# Shaping a nanobody to an ASCH domain, edit by edit

A protein surface that mixes aromatic rings, acidic side chains and exposed backbone poses a double problem. A binder must cover the greasy parts closely while replacing the hydrogen bonds that polar groups lose when water is pushed aside. The target here, an ASCH domain-containing protein from an unclassified Desulfovibrio, offered such a surface to a nanobody.

Target sequence: MILPTISIMQPWPYAIFHLGKDFENRSWRLPPQYDGVPVLIHTGKKVDKPGLMYLNLEAGFTIPSDLPLGGIVGFAVFTIQCGRRRTSDWAAHGLHNWPIVASGELPFHPCKGSLGFFKVSYPHPLPEEVYVNRY

Starting nanobody: QVQLVETGGGLVQPGGSLKLSCAASGSISSGGAVGWYRQAPGKQRELVATMYMGGRIKSEDSVKGRFTISRDNAKNTVYLQMNSLKPEDTAVYYCNARTYGQDALDYWGQGTQVTVSS

Predicted structure:
């Protein structure tokens, strides 16, 4: 199935799937065409080491040392929702906060990333919520 | 954008107390850390106390038991209660708010002078 995809550096996909991270924070707005649309999460080979140190050492989370890199690791559904959550530890002030209303890990699929949103042909079965929310 | 403004600095005698305030122009729930650093003349800026998500606090050993960081989310304000002040606490105190993630940001205030002298 061909899906829109965005790259996010580890460990932030792990935080989305396992730590309750309910906002993605970017210097740019969520494009309206992706509002409520299932998006694959790609991770490159680069780790956000300051973010990893923050989560693992300073915020007191336990982050696995063997996080997947260089491919598709899951999916998320972002929204441009009017009723934004008011107080989330995951919403960064000074950035555009993209609410995450659904997410999940997927079987790893190695692929190259690109800037912004791009298309990937994902070769594995997808969860029902992805099929129902097809665009 | 976020602006941070420190207040509450001044001249105080050894053994005295001060309470610093850091007012933010918007929410300081940053997905990261908020806290206090200090810089004495001729020294590098050092951590004093930081509050992380989930309320976890990290403090410099020399201030543990004397300084207490706290937060009032309704006022978008972070405090540093400084007790039992010593001459070595003399420095400019900076408020810092930091985010982590894809497009991380790092906000600093202008600083407030604290002078501990008899």
């Amino acid at each position: 199935m061909i899906l829109p995809t965005i790259s996010i550096m580890q460990p932030w996909p792990y935080a989305i799937f396992h730590l309750g991270k309910d906002f993605e924070n970017r210097s740019w707005r969520l494009p309206p065409q992706y509002d409520g649309v299932p998006v694959l999460i790609h991770t490159g080979k680069k780790v956000d080491k300051p973010g990893l140190m923050y989560l693992n050492l300073e915020a007191g989370f336990t982050i696995p040392s063997d996080l997947p890199l260089g491919g598709i690791v899951g999916f998320a559904v972002f929204t441009i929702q009017c009723g934004r959550r008011r107080t989330s530890d995951w919403a960064a002030h000074g950035l555009h906060n993209w609410p995450i209303v659904a997410s999940g890990e997927l079987p790893f699929h190695p692929c190259k990333g690109s800037l912004g949103f791009f298309k990937v042909s994902y070769p594995h079965p997808l969860p029902e919520e992805v099929y129902v929310n097809r665009y | 954008q976020v602006q941070l403004v420190e207040t509450g600095g001044g001249l105080v005698q050894p053994g005295g107390s001060l309470k610093l305030s850091c007012a933010a122009s918007g929410s300081i729930s940053s997905g990261g850390a908020v806290g206090w650093y200090r810089q004495a003349p001729g020294k590098q800026r050092e951590l004093v106390a930081t509050m992380y998500m989930g309320g976890r606090i990290k403090s410099e050993d020399s201030v543990k038991g004397r300084f207490t960081i706290s937060r009032d989310n309704a006022k978008n304000t972070v405090y540093l209660q400084m007790n039992s002040l010593k001459p070595e606490d003399t420095a400019v105190y900076y408020c810092n708010a930091r985010t982590y993630g894809q497009d991380a940001l790092d906000y600093w205030g202008q600083g407030t002078q604290v002078t501990v002298s008899s």

All structures, and every verdict on whether binding rose, fell or held, were computed rather than measured. A script chose the edits, making each mutant from the best design so far. Residues are numbered sequentially along each chain, not by an antibody scheme.

## 1. G32R+Y52L+G54L+Q102I

The edits spanned all three binding loops, or CDRs. The backbone of binder G32 hydrogen-bonded to target Y54, Y52 lay against target Y54 and E58, and G54 grazed target D89. Binder Q102 bonded to the backbone of target M9 and leaned on M9 and R26.

The result was a large predicted loss. No reliable binding pose emerged, so the blame could not be divided.

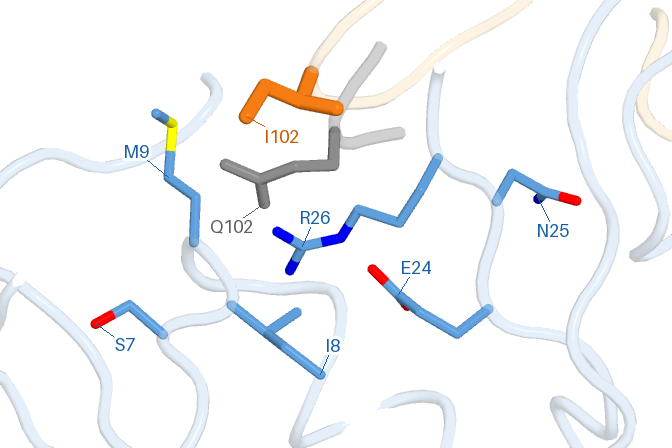
Q102I near target M9, N25 and R26, with the old side chain gray, the new one orange and target residues blue. In every panel, a dashed line is a polar contact in that particular model; only those that persist from model to model count as bonds in the text.

## 2. S27W+S29E+Y52W+D103N

Binder S27 and S29 in CDR1 brushed target H93, while Y52 covered target Y54 and E58. In CDR3, D103 rested on target R26 and S27, hydrogen-bonding to that serine's side chain and backbone.

This combination was predicted to be deleterious, and its placement was uncertain. Removing the aspartate's charge may have contributed, but that edit was not isolated.

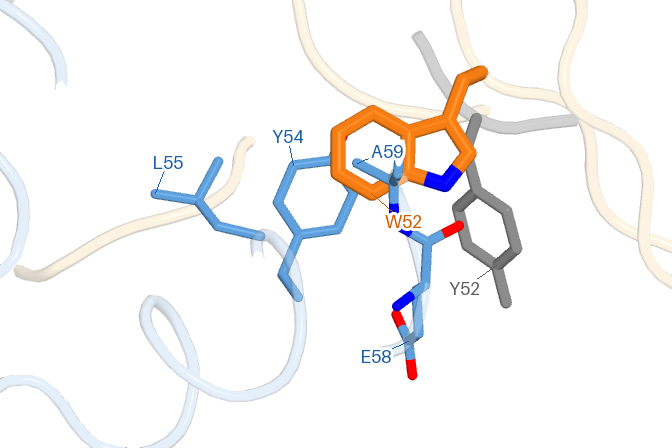
Y52W, laid onto the earlier design's pose, beside target Y54, L55, E58 and A59.

## 3. T99P

Binder T99, in CDR3, sat against target A92. Proline here was predicted to be severely damaging and left no dependable pose. Because proline restricts the backbone and removes its amide hydrogen, it plausibly disturbed the loop's shape.

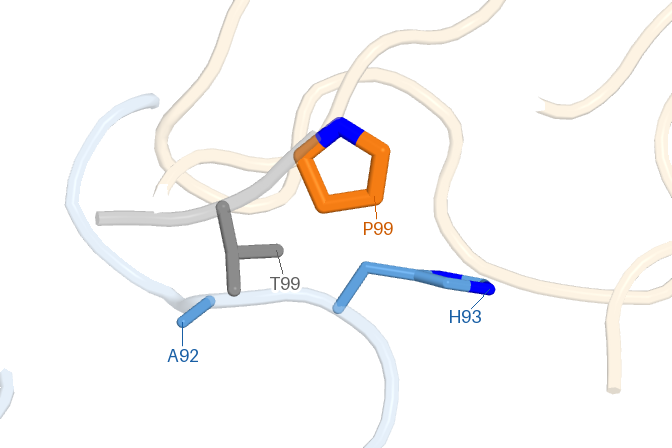
T99P beside target A92 and H93.

## 4. L105Y

Further along CDR3, L105 touched target G94 and L95. Tyrosine was predicted to be neutral and was not kept.

It retained the L95 contact and hydrogen-bonded to the backbone of target H93, while the backbones of binder I28 and G101 gained bonds to target H93 and D48, respectively. New hydrogen bonds may only repay the cost of displacing water.

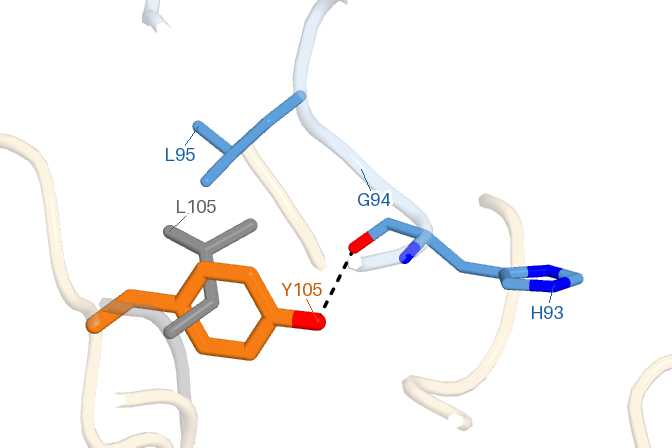
L105Y beside target H93, G94 and L95.

## 5. D103Y

This edit replaced only the binder aspartate that engaged target R26 and S27. It brought a predicted loss, with no well-defined pose. A bulky ring probably could not reproduce the hydrogen bonds of a short carboxylate or complement the nearby arginine's charge.

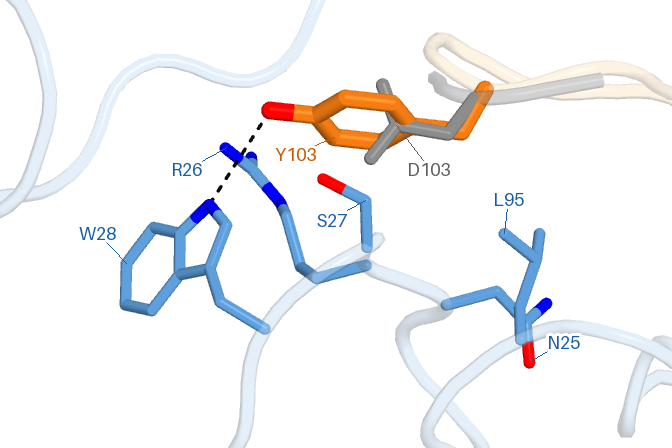
D103Y among target R26, S27, W28 and L95.

## 6. Y52I+G54E+G101P+Y107F

Binder Y52 lay on target Y54 and E58. The other positions made only glancing contacts: G54 with target D89, G101 with target W12 and D48, and Y107 with target G94.

The mutant was predicted to be strongly deleterious and could not be placed reliably. A glutamate near an aspartate and a proline within CDR3 were both plausible culprits.

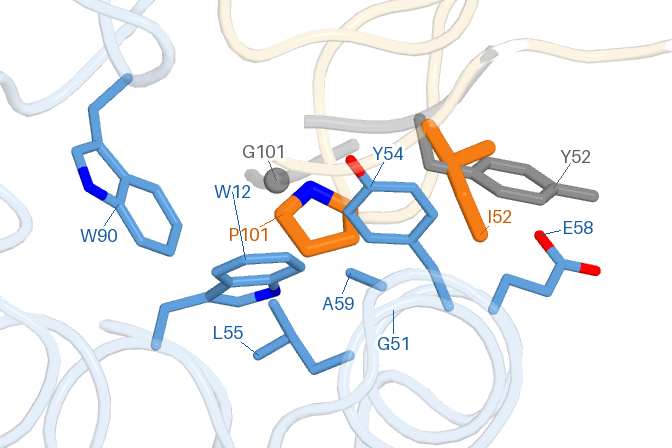
Y52I and G101P, laid onto the earlier design's pose, with target W12, Y54, E58 and W90.

## 7. G26Q+G101H+D103E+Y107W

Binder G26 had no lasting target contact, G101 and Y107 skimmed the surface, and D103 bonded to target S27. Enlarging all four produced a large predicted loss.

The pose was unresolved. Crowding around CDR3 was one possible cause, since even the conservative change to glutamate moves a carboxylate outward.

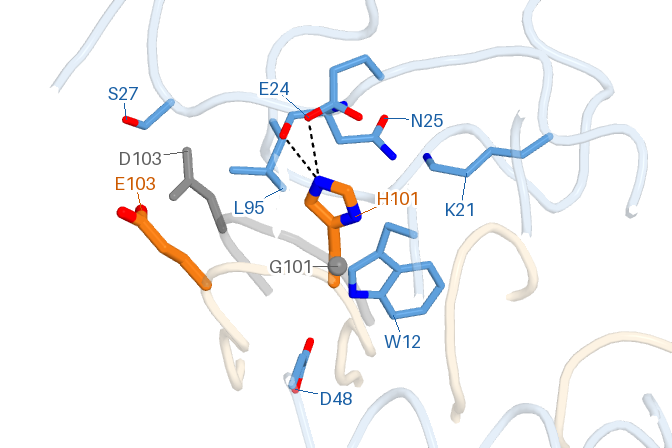
G101H and D103E with target W12, N25, S27 and D48.

## 8. Y100V

The ring of binder Y100 nestled against target W12, P50 and Y54. Valine was predicted to be tolerated, with no clear change, so the starting design remained the best so far.

V100 touched target W12, Y54 and W90. Binder Q102 traded target R26 for W12, and D103 lost its contact with target R26 and its bond to the S27 backbone. This aromatic patch seemed able to accept a smaller hydrophobic group.

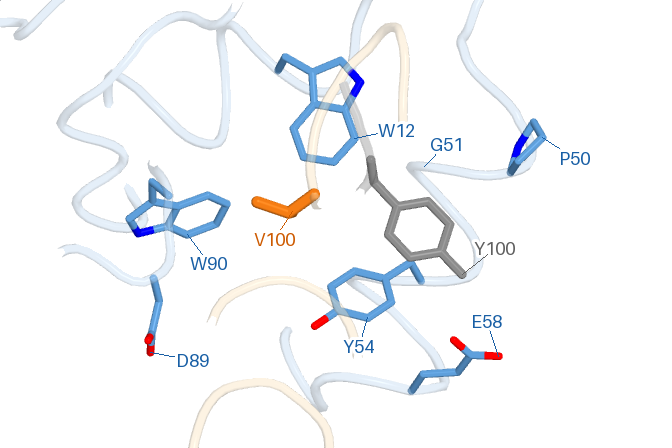
Y100V among target W12, P50, Y54 and W90.

## 9. S29D+Y52D+R56H+L105A

Binder Y52 and R56 both leaned on target E58, and R56 also bonded to its backbone. Binder S29 lightly met target H93, and L105 covered target G94 and L95.

A large predicted loss followed, without a trustworthy pose. Adding acids and removing an arginine may have been a poor match for a site bearing E58 and D89, though lost packing could also have mattered.

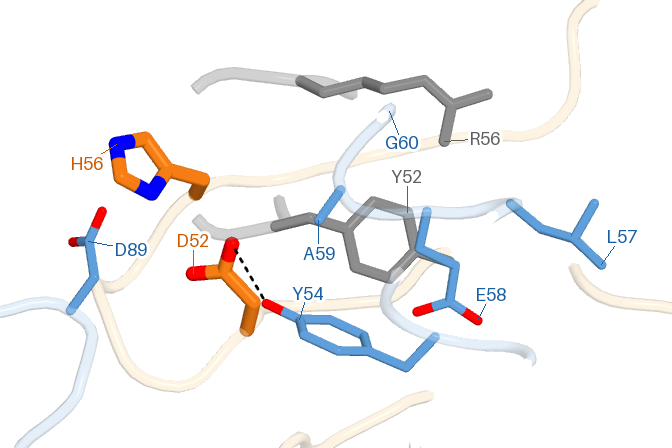
Y52D and R56H with target Y54, E58, A59 and D89.

## 10. A33P

Binder A33, in CDR1, only just reached target Y54. Proline was predicted to be beneficial, and this mutant became the best design so far.

P33 settled against the tyrosine. Nearby, binder S29 gained a hydrogen bond to the backbone of target A91, and S30 touched and bonded to target D89. Besides adding nonpolar surface, the proline may have held CDR1 in a shape that suited the target loop.

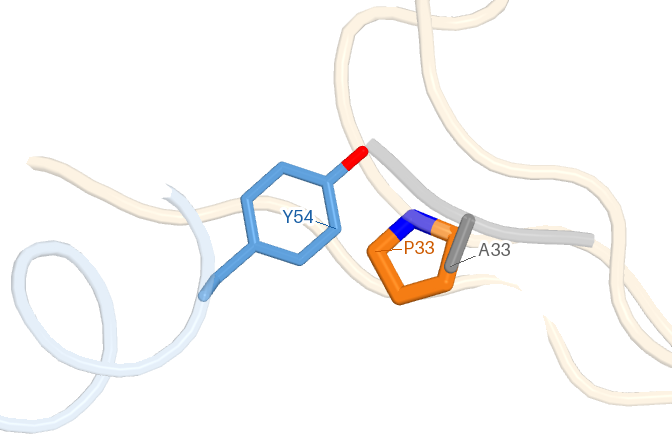
A33P beside target Y54.

## 11. G54R

In the design carrying P33, binder G54 in CDR2 used its backbone to hydrogen-bond to target D89. Arginine gave a predicted gain and was carried forward.

The backbone bond survived, while the new side chain lay against target F61 and bonded to the backbone of A59 and G60. Arginine probably helped by combining long reach with hydrogen-bond donors suited to exposed carbonyls.

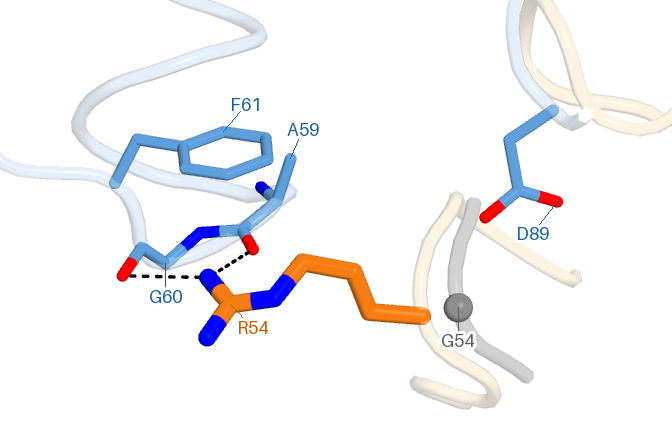
G54R with target A59, G60, F61 and D89.

## 12. I28P+G32R+Y100F+G101D

Binder I28 and G32 now brushed target H93, with G32 also grazing target Y54. Binder Y100 contacted target W12, P50, G51 and Y54, and the G101 backbone bonded to target D48.

Together the edits were predicted to be highly damaging, and no convincing pose remained. The new aspartate might have repelled target D48, or arginine might not have fitted at position 32.

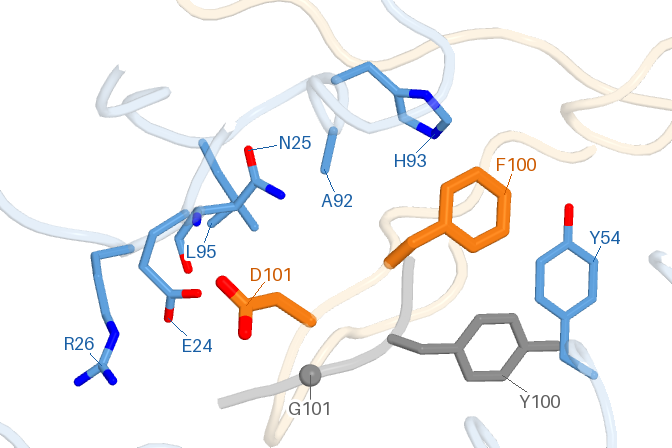
Y100F and G101D, laid onto the earlier design's pose, with target R26, Y54, A92 and H93.

## 13. S27G+R54H+T99S+Y100K

Binder S27 skimmed target H93 and G94, and R54 engaged target A59, G60, F61 and D89. In CDR3, T99 rested on target A92 and H93, while Y100 occupied the aromatic patch.

This mutant suffered a large predicted loss and had no settled pose. Burying a lysine among rings and giving up the arginine's reach were reasonable suspects, though neither was tested alone.

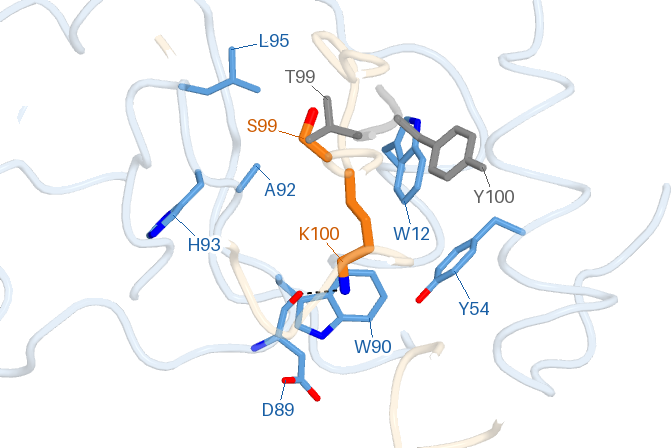
Y100K and T99S with target W12, Y54, W90 and A92.

## 14. S27P+S30W+Y52A+L105R

Binder S27 lay at the edge of target H93 and G94, and S30 hydrogen-bonded to target D89. Binder Y52 still covered target Y54 and E58, and L105 touched target L95. The set was predicted to be advantageous, and all four edits were kept.

P27, W30 and framework V2 now gathered against target H93. Binder A52 touched target Y54, E58 and A59, and R105 kept the L95 contact. Binder S29 bonded to the backbone of target S88, and its link to H93 became backbone to backbone. In exchange, binder M53 lost target A59, and both position 30 and the R54 backbone gave up bonds to target D89.

Enclosing the histidine with rings may have outweighed those losses, but no single edit could be credited.

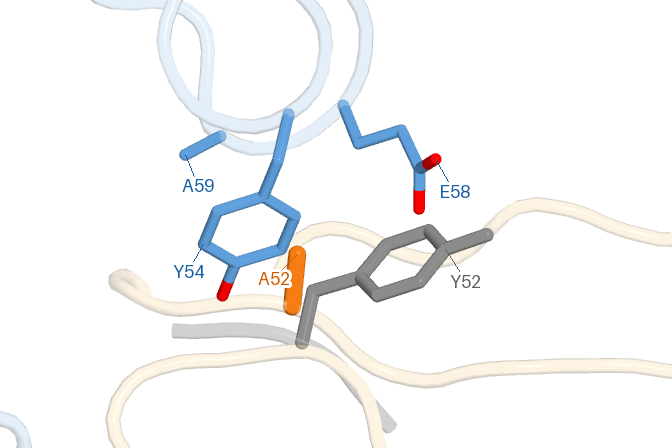
Y52A beside target Y54, E58 and A59.

## 15. G55D

Binder G55, in CDR2, had no persistent contact with the target. Aspartate was predicted to be deleterious and was discarded.

D55 made no steady contact either. Binder S29 lost its bond to target S88 but touched A92, while binder A52 lost target A59 and M53 gained target F61. These shifts did not clearly explain the result; the loop may have needed glycine's flexibility.

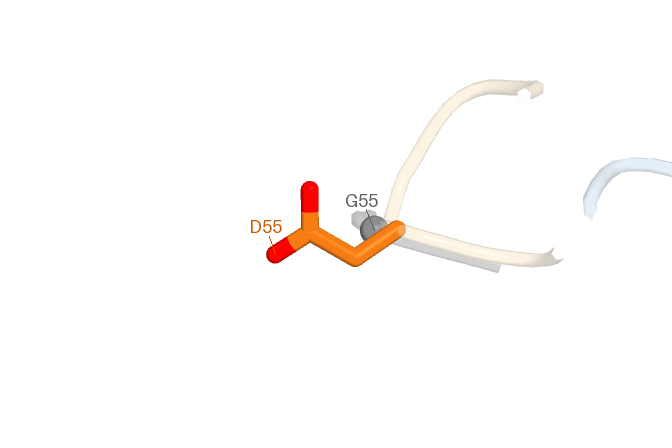
G55D, with no target residue close enough to be drawn.

## The resulting design

The best design overall was mutant 14, carrying S27P+S30W+A33P+Y52A+G54R+L105R. It showed a large predicted gain over the start, with a confidently modelled interface.

Final sequence: QVQLVETGGGLVQPGGSLKLSCAASGPISWGGPVGWYRQAPGKQRELVATMAMRGRIKSEDSVKGRFTISRDNAKNTVYLQMNSLKPEDTAVYYCNARTYGQDARDYWGQGTQVTVSS

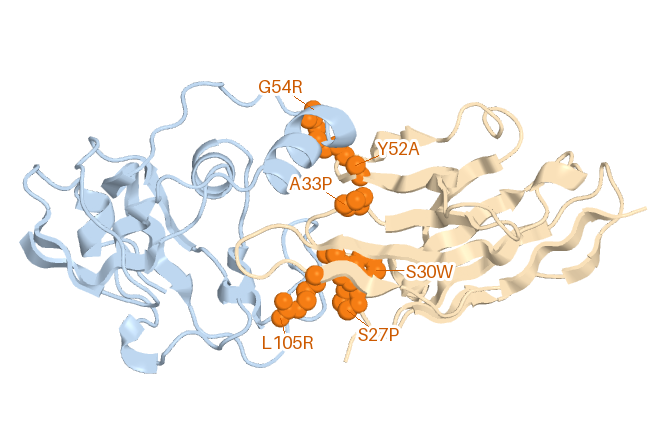
The whole final complex, with the target pale blue, the binder pale orange and side chains that differ from the start as orange spheres.

## What this target wants from a binder

The predictions favored nonpolar cover for the target's rings. Binder P33 met target Y54, and either tyrosine or valine at binder position 100 served the patch around target W12. Binder P27 and W30 flanked target H93, although they were tested only alongside a small alanine at 52 and an arginine at 105.

They also favored hydrogen bonds to exposed backbone. Binder R54 and R56 reached the target stretch from E58 to G60, while the small S29 and G31 fitted the target loop from S88 to H93. Framework R71 formed a salt bridge with target D89, and the short, acidic binder D103 suited target R26 and S27.

Single edits argued against proline at binder position 99, tyrosine at 103 and aspartate at 55. More tentatively, combined edits warned against replacing binder G32 or G101, putting a charge at 100, or bringing acids near target D48, E58 and D89.